Q: The target is a bacterial acylphosphatase: MQHVHLLVKGRVQGVGFRFSAQQKAKEFNITGWVRNRNDGSVEIEAEGQDEDMTSFIEAIKQGPSPYAKITDVDIDEASTLEGYKAFDIK

The starting antibody Fv, numbered sequentially along each chain, is: VH: EVQLVQSGAEVKKPGASVKVSCKASGYLFRFFSYHWVRQAPGQGLEWIGGIDIEDGETVYRRKFQGRVTMTADTSTSTVYMELSSLRSEDTAVYYCARQRGAVGLSVWGQGTLVTVSS VL: DVQVTQSPSSLSASVGDRVTITCRSSQSLIDIDGNNKLSWYLHKPGKAPQLLIYEGTNRFSGVPDRFSGSGSGTDFTLTISSLQPEDFATYYCMQYVSEPLTFGQGTKVEIK

Predicted complex (target, then binder):
Amino acid sequence: MQHVHLLVKGRVQGVGFRFSAQQKAKEFNITGWVRNRNDGSVEIEAEGQDEDMTSFIEAIKQGPSPYAKITDVDIDEASTLEGYKAFDIK
Amino acid sequence: EVQLVQSGAEVKKPGASVKVSCKASGYLFRFFSYHWVRQAPGQGLEWIGGIDIEDGETVYRRKFQGRVTMTADTSTSTVYMELSSLRSEDTAVYYCARQRGAVGLSVWGQGTLVTVSS
Amino acid sequence: DVQVTQSPSSLSASVGDRVTITCRSSQSLIDIDGNNKLSWYLHKPGKAPQLLIYEGTNRFSGVPDRFSGSGSGTDFTLTISSLQPEDFATYYCMQYVSEPLTFGQGTKVEIK
């Protein structure tokens, strides 16, 4: 069971990214949330099992929306779980 | 917490090779780049090169080009650095470090002493 | 290659002192994302280096707030506001705007 924080940079706002990320989270049983940041990046909090988390991060890095252009994904591993119940768009 | 655990100290003769391992804990190994940095006695930190696990791309500092090879084994979450044609000035502590994107070298191994002596 | 140069090479200080270390690069360290790619490390003999500051000014997780980074472009400063016994070490800046990654020569902070 892992908890990760993702910061996604590129052309990632206004392109359906948050909705697509939520759909990928549901597909891989990931809980957490996704939001736009004022600097144009997208921020994701994610919790899930190890293999599911790997699949989710792979999907995010490949671009869950065909209109997104990702230039960087910062992955920060947290030491404790928050206990998210669903995957919300904020 | 992610940890990098390196192989033990090595003593080598001039002209030999050394291969140092660096095992990463956790399951996200393939999403990071790993770097090797050394410190010779009385000297500062010196970057040797790095490897991006996802695409296998390596970049080496020019002075090591031709003598260093960096590889990875994703099944064991381990990166390797092999340095050949060793000389006495290669005596140093060798560190592996994981790069977390814009944060730089956020996690470091404990270091591996390599001693080259006749 | 991008060179970074630290000043001073060494200094002597007492517990409680304010310490400043400078790092100057041969080129701007501002990357295409608008951020400075300059980090600061603490290194003690027999220990692994420890990240203190990244992108010039951001304190890494778990680093005490007495450590601060400032500057932009080519000129950067690490400040220790009140030196503690565990802060006697060698400090390095590193640029990571382009490969090869390059370190400053180090600044040794010694007890007076």

A: All structures and binding changes here are computational predictions, not measurements.

Q: What does heavy-chain Phe31Ala + light-chain Asn35Asp do?

A: The mutant ranks lower than the start. Heavy-chain Phe31, in CDR-H1, rests against target Thr54, Ile57, Glu58 and Lys61 on a helix and Ile75 on a strand, while light-chain Asn35 only grazes target Lys9. The mutant cannot be placed reliably, so losing the aromatic ring is only a plausible cause.

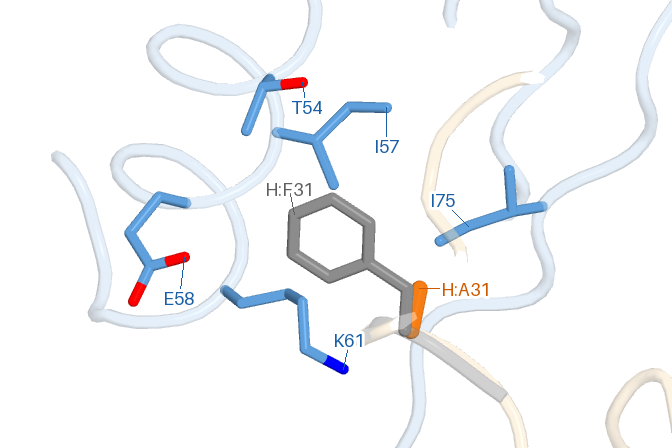
Heavy-chain Phe31Ala overlaid on the earlier pose, with the old side chain gray, the new one orange, and target Thr54, Ile57, Glu58, Lys61 and Ile75 blue. Here and below, any dashes link polar atoms that lie close in one sampled model; the text goes by what most predictions agree on, which may be fewer bonds.

Q: And heavy-chain Tyr27Arg + Phe31Met?

A: Predicted affinity is lower, so the start remains the working design. Heavy-chain Tyr27 originally lies against target Gln2 and Asp50. Both swaps replace an interface ring with a flexible side chain, which may fit less snugly, but there is no dependable pose to show this.

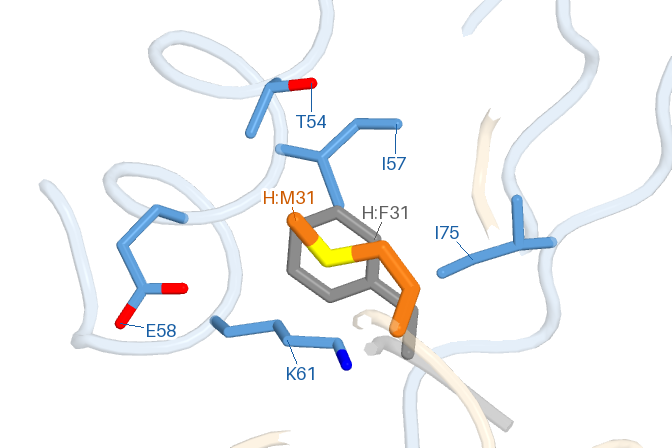
Heavy-chain Phe31Met with target Thr54, Ile57, Glu58, Lys61 and Ile75.

Q: How does heavy-chain Arg30Lys + light-chain Asp33Asn fare?

A: It is predicted to bind more tightly and becomes the working design. Heavy-chain Lys30 forms a salt bridge with target Glu58, which the arginine hardly reaches. Light-chain Asn33, in CDR-L1, hydrogen-bonds to target Thr71, where the aspartate has no lasting contact. Target Lys9 also gains a salt bridge with light-chain Glu55, though it nears the like-charged light-chain Lys37. Either swap could be responsible.

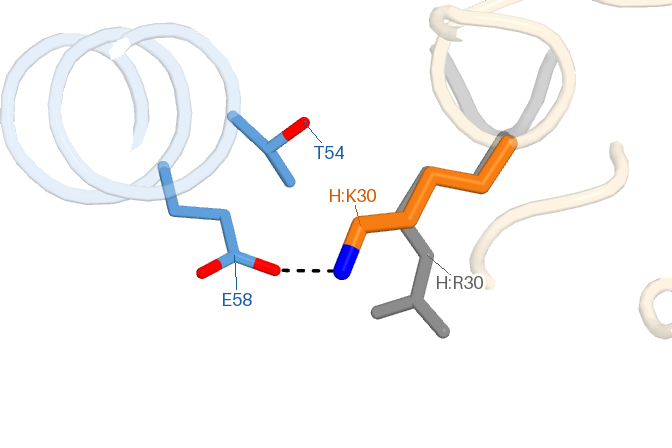
Heavy-chain Arg30Lys with target Thr54 and Glu58.

Q: What about heavy-chain Leu28Asn + Arg98Ser?

A: The predicted effect is negative. Heavy-chain Leu28 sits against target Ile57 and Glu77, and heavy-chain Arg98, in CDR-H3, pairs with that same glutamate. The mutant adopts another pose, with the asparagine just brushing target Tyr67 and the serine holding no contact. Losing both nonpolar packing and a charge pair probably undermines the original arrangement.

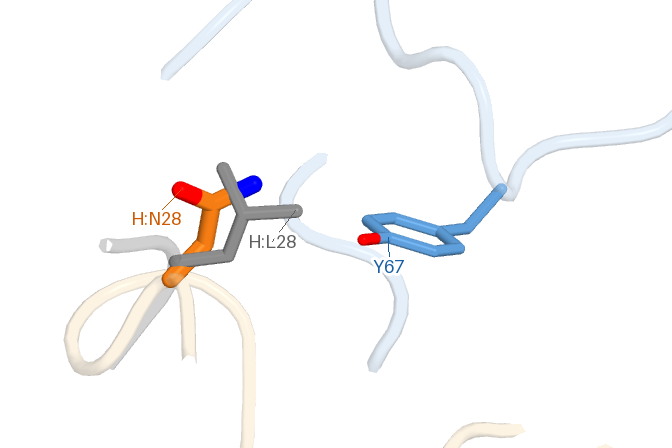
Heavy-chain Leu28Asn with target Tyr67, the old binder overlaid on the new pose.

Q: What happens with heavy-chain Gly101Ser?

A: This swap is expected to enhance affinity and is carried forward. The CDR-H3 glycine only skims target strand residues Asp72, Val73 and Asp74. Serine hydrogen-bonds to Asp72 and the backbone of Val73, while neighboring heavy-chain Ala102 gains packing and a backbone hydrogen bond with target Asp74. A small hydroxyl side chain seems to suit this polar strand and may settle the loop against it.

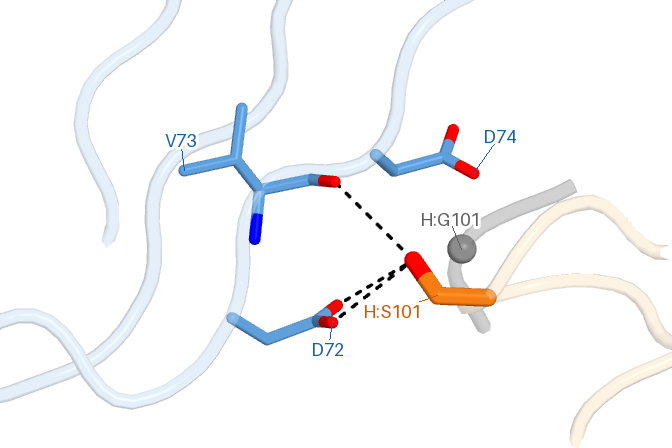
Heavy-chain Gly101Ser with target Asp72, Val73 and Asp74.

Q: How does heavy-chain Gly26Arg + Phe31Trp compare?

A: Predicted affinity is about the same, and neither swap is kept. The arginine adds packing and a salt bridge at target Glu77, where glycine has no stable contact. Tryptophan covers the same residues as phenylalanine, and heavy-chain Leu28 shifts from target Ile57 to Val4. The larger ring may be tolerated, or a gain from one swap may hide a cost from the other.

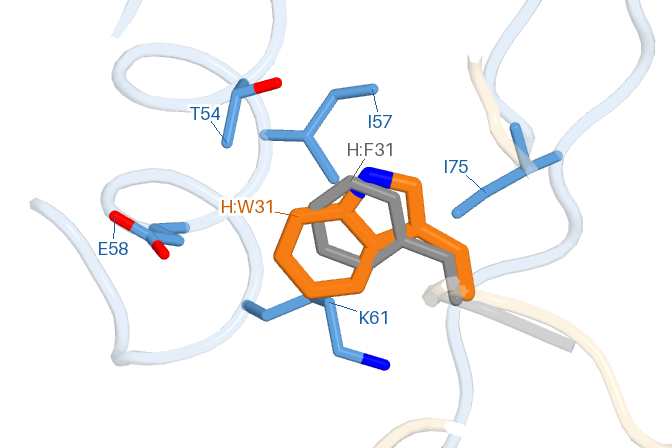
Heavy-chain Phe31Trp with target Thr54, Ile57, Glu58, Lys61 and Ile75.

Q: And heavy-chain Phe31Leu?

A: It is predicted to bind more weakly. Leucine retains target Thr54, Ile57 and Ile75 but misses Glu58 and Lys61. Heavy-chain Leu28 also loses target Ile57, and heavy-chain Glu54 ends up near the like-charged target Glu58. Hydrophobicity alone appears insufficient here: a broad ring probably helps by also covering the carbon stems of the helix's charged side chains.

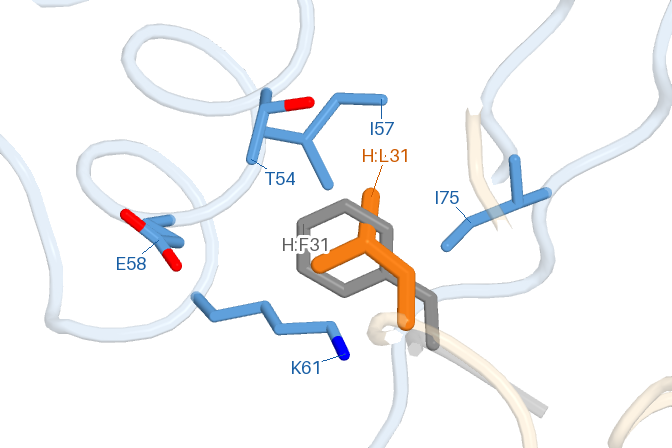
Heavy-chain Phe31Leu with target Thr54, Ile57, Glu58, Lys61 and Ile75.

Q: What is the effect of heavy-chain Tyr27Asn + Arg100Lys?

A: The pair is expected to reduce affinity. Asparagine still touches target Asp50 and trades the tyrosine's packing on target Gln2 for a hydrogen bond. Heavy-chain Arg100 lies against target Asp74 and Asp76 and pairs with both, whereas lysine keeps only the Asp76 salt bridge. Elsewhere, light-chain Asn35 loses a hydrogen bond to target Lys9, and heavy-chain Glu54 gains packing on target Lys61. Arginine's wide charged group may span the aspartates better, though the missing ring could matter too.

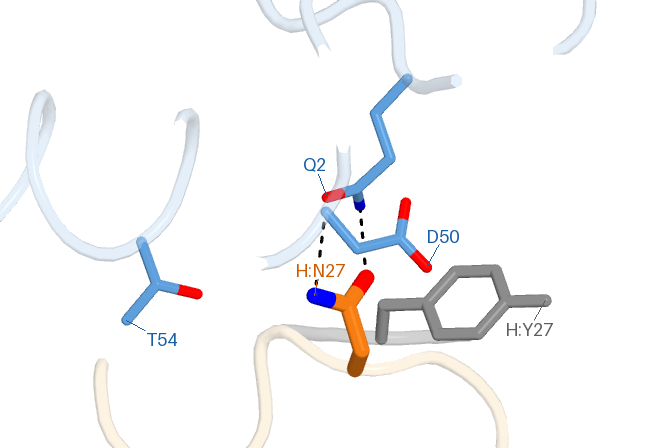
Heavy-chain Tyr27Asn with target Gln2, Asp50 and Thr54.

Q: Where does heavy-chain Phe31His + light-chain Ile32Tyr rank?

A: Far lower than the working design. Of the phenylalanine's packing partners, histidine keeps only target Ile57 and Ile75, adding a backbone hydrogen bond with target Lys61. The tyrosine, unlike the isoleucine, rests on target Thr71 and hydrogen-bonds to its backbone. A smaller, more polar ring over the target's isoleucines is the likelier cause, although it is not isolated.

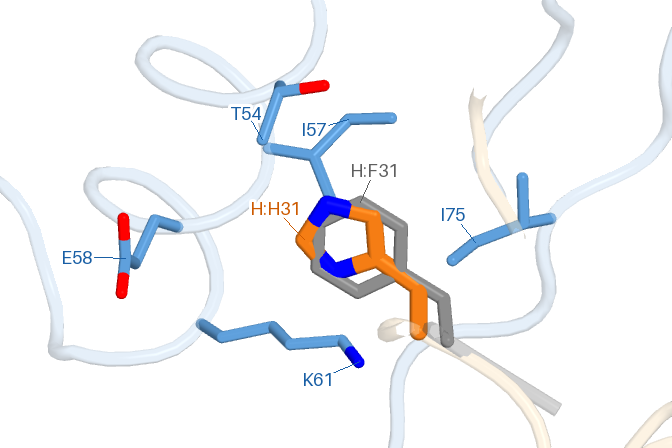
Heavy-chain Phe31His with target Thr54, Ile57, Glu58, Lys61 and Ile75.

Q: What about heavy-chain Phe31Trp + Phe32Trp?

A: Predicted affinity is lower. Heavy-chain position 31 keeps its partners. At position 32, tryptophan preserves the packing on target Ile75, hydrogen-bonds to its backbone and reaches target Glu77. Heavy-chain Tyr27 leaves target Asp50 and engages target His3 and Glu77. These contacts do not readily explain the drop, though adjacent bulky rings might strain the loop.

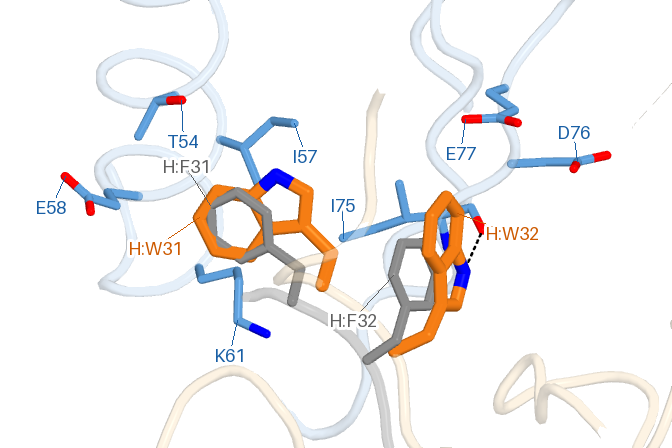
Heavy-chain Phe31Trp + Phe32Trp with target residues including Ile57, Lys61, Ile75 and Glu77.

Q: And heavy-chain Leu28Phe + Lys30Asp?

A: The predicted effect is strongly negative. Phenylalanine keeps the leucine's contacts with target Ile57 and Glu77 and adds Gln2, Val4 and Met53. Aspartate gives up the salt bridge to target Glu58 and finds no replacement. An acid near that glutamate is probably unfavorable, and the ring may crowd its site despite touching more of the target.

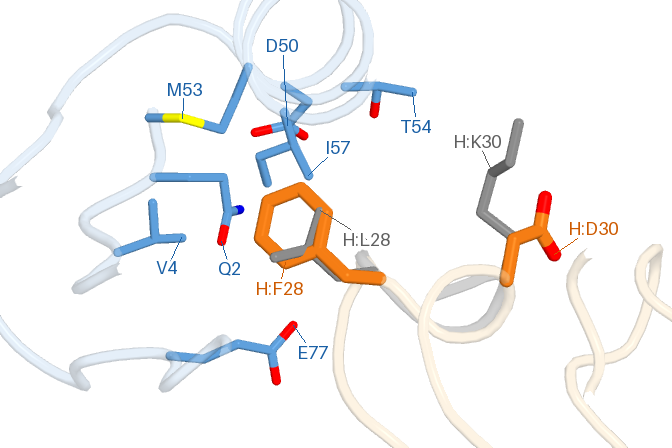
Heavy-chain Leu28Phe + Lys30Asp with target residues including Gln2, Val4, Met53, Ile57 and Glu77.

Q: What does light-chain Asn33Leu do?

A: It is expected to reduce affinity. Both side chains lie against target Lys9, but leucine cannot make the asparagine's hydrogen bond to target Thr71. Since they are similar in size, the polar group is probably what matters.

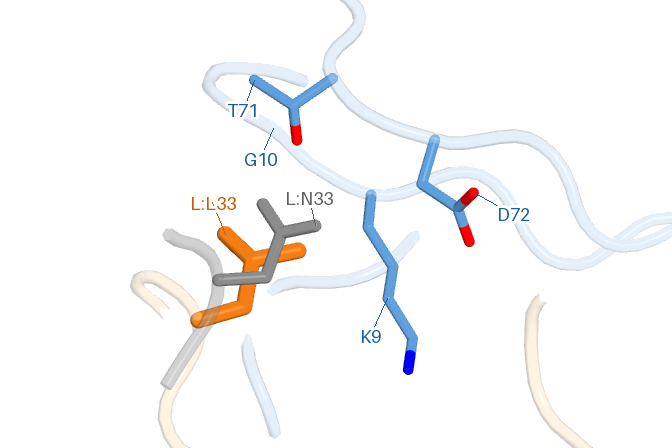
Light-chain Asn33Leu with target Lys9, Gly10, Thr71 and Asp72.

Q: How does heavy-chain Leu28Lys + Arg98Ser fare?

A: This mutant is predicted to bind much more weakly. It removes the leucine that meets target Ile57 and Glu77, along with the arginine that pairs with Glu77, and no trustworthy pose emerges. The drop is larger than with heavy-chain Leu28Asn + Arg98Ser, hinting that a charge suits this partly nonpolar site poorly, although the working design has changed in between.

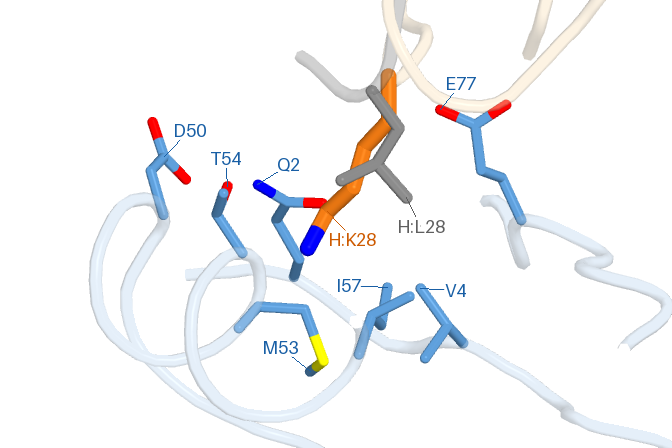
Heavy-chain Leu28Lys overlaid on the earlier pose, with target residues including Val4, Met53, Ile57 and Glu77.

Q: What about heavy-chain Asp55Asn + light-chain Asn35Asp?

A: Predicted affinity is higher, and both swaps join the working design. Light-chain position 35 turns its hydrogen bond with target Lys9 into a salt bridge, while heavy-chain position 55, in CDR-H2, has no persistent contact either way. The charge pair is the visible explanation, but removing an acid could also help against this acidic surface. Light-chain Asn35Asp also appears in the first mutant, which suggests that heavy-chain Phe31Ala drives that loss.

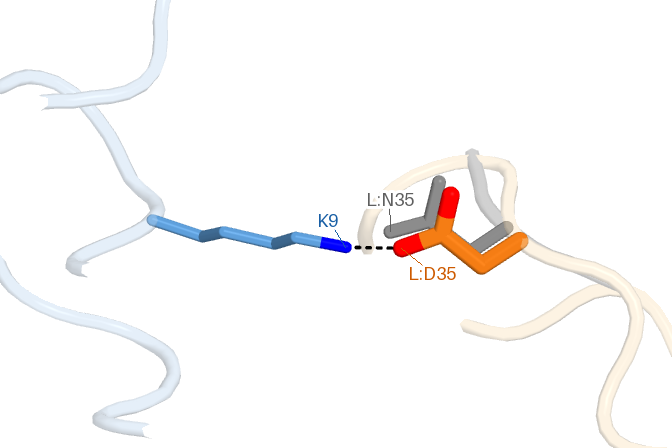
Light-chain Asn35Asp with target Lys9.

Q: And light-chain Asn33Asp?

A: It ranks about level, so asparagine stays. Aspartate, the starting residue, now preserves both the packing on target Lys9 and the hydrogen bond to target Thr71, which light-chain Ile32 also comes to touch. Either polar residue seems to serve. This hints that heavy-chain Arg30Lys matters more in their earlier pairing, though the background differs.

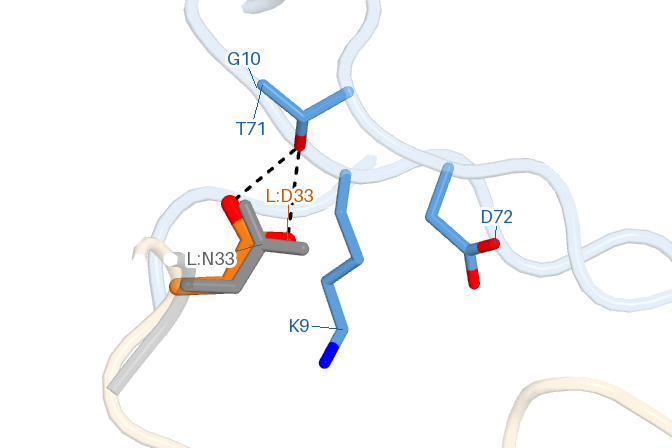
Light-chain Asn33Asp with target Lys9, Gly10, Thr71 and Asp72.

Q: What happens with heavy-chain Ser106Ala + light-chain Asn58Thr?

A: The predicted effect is roughly neutral, and the working design is unchanged. These positions, in CDR-H3 and CDR-L2 respectively, make no sustained contact with the target before or after, which probably explains the result.

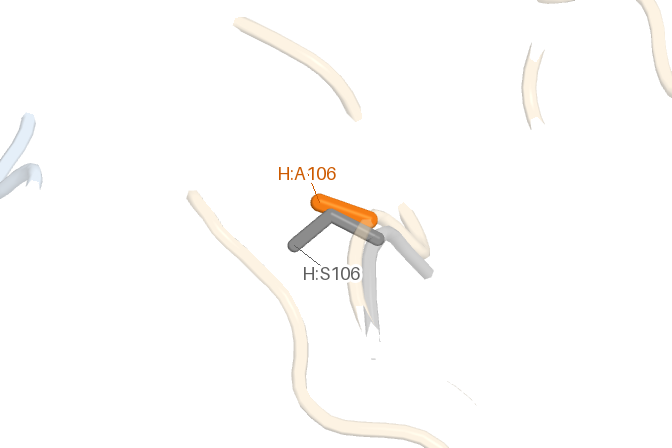
Heavy-chain Ser106Ala, with no target residue near enough to draw.

Q: Which design ranks highest overall?

A: The one carrying heavy-chain Arg30Lys + Gly101Ser + Asp55Asn and light-chain Asp33Asn + Asn35Asp. It ranks far higher than the start, and its interface is predicted with confidence.

Its sequence is: VH: EVQLVQSGAEVKKPGASVKVSCKASGYLFKFFSYHWVRQAPGQGLEWIGGIDIENGETVYRRKFQGRVTMTADTSTSTVYMELSSLRSEDTAVYYCARQRSAVGLSVWGQGTLVTVSS VL: DVQVTQSPSSLSASVGDRVTITCRSSQSLIDINGDNKLSWYLHKPGKAPQLLIYEGTNRFSGVPDRFSGSGSGTDFTLTISSLQPEDFATYYCMQYVSEPLTFGQGTKVEIK

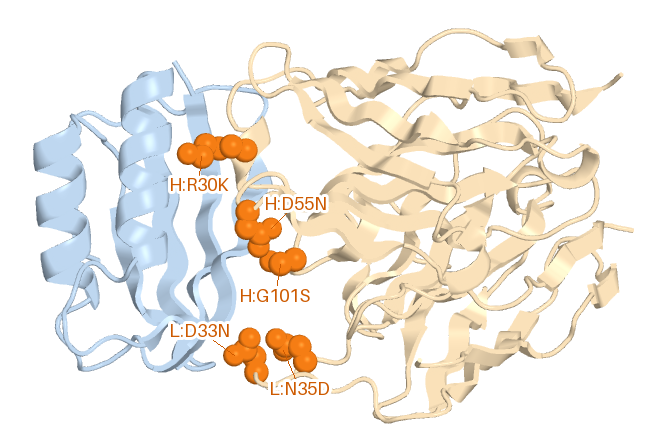
The whole final complex, with the target pale blue, the binder pale orange and side chains that differ from the start as orange spheres.

Q: What does this target want from a binder?

A: The predictions favor a nonpolar CDR-H1 core surrounded by matched charges. Heavy-chain Phe31 spans the target's helix and Ile75, supported by heavy-chain Tyr27, Leu28 and Phe32. Around it, heavy-chain Lys30 meets target Glu58, heavy-chain Arg98 meets target Glu77, and heavy-chain Arg100 meets target Asp74 and Asp76. Acids answer the target's lysines: heavy-chain Glu54 at Lys61, and light-chain Asp35 and Glu55 at Lys9.

Single swaps give the clearest support for a broad hydrophobic ring at heavy-chain 31, a small hydrogen-bonding serine at heavy-chain 101, and asparagine or aspartate at light-chain 33. The rest is inferred from paired swaps or contacts alone. On that basis, the predictions favor avoiding smaller or more polar residues in the core, extra bulk at heavy-chain 28 or 32, an acid at heavy-chain 30, and loss of the CDR-H3 arginines. Added contacts alone do not ensure higher predicted affinity.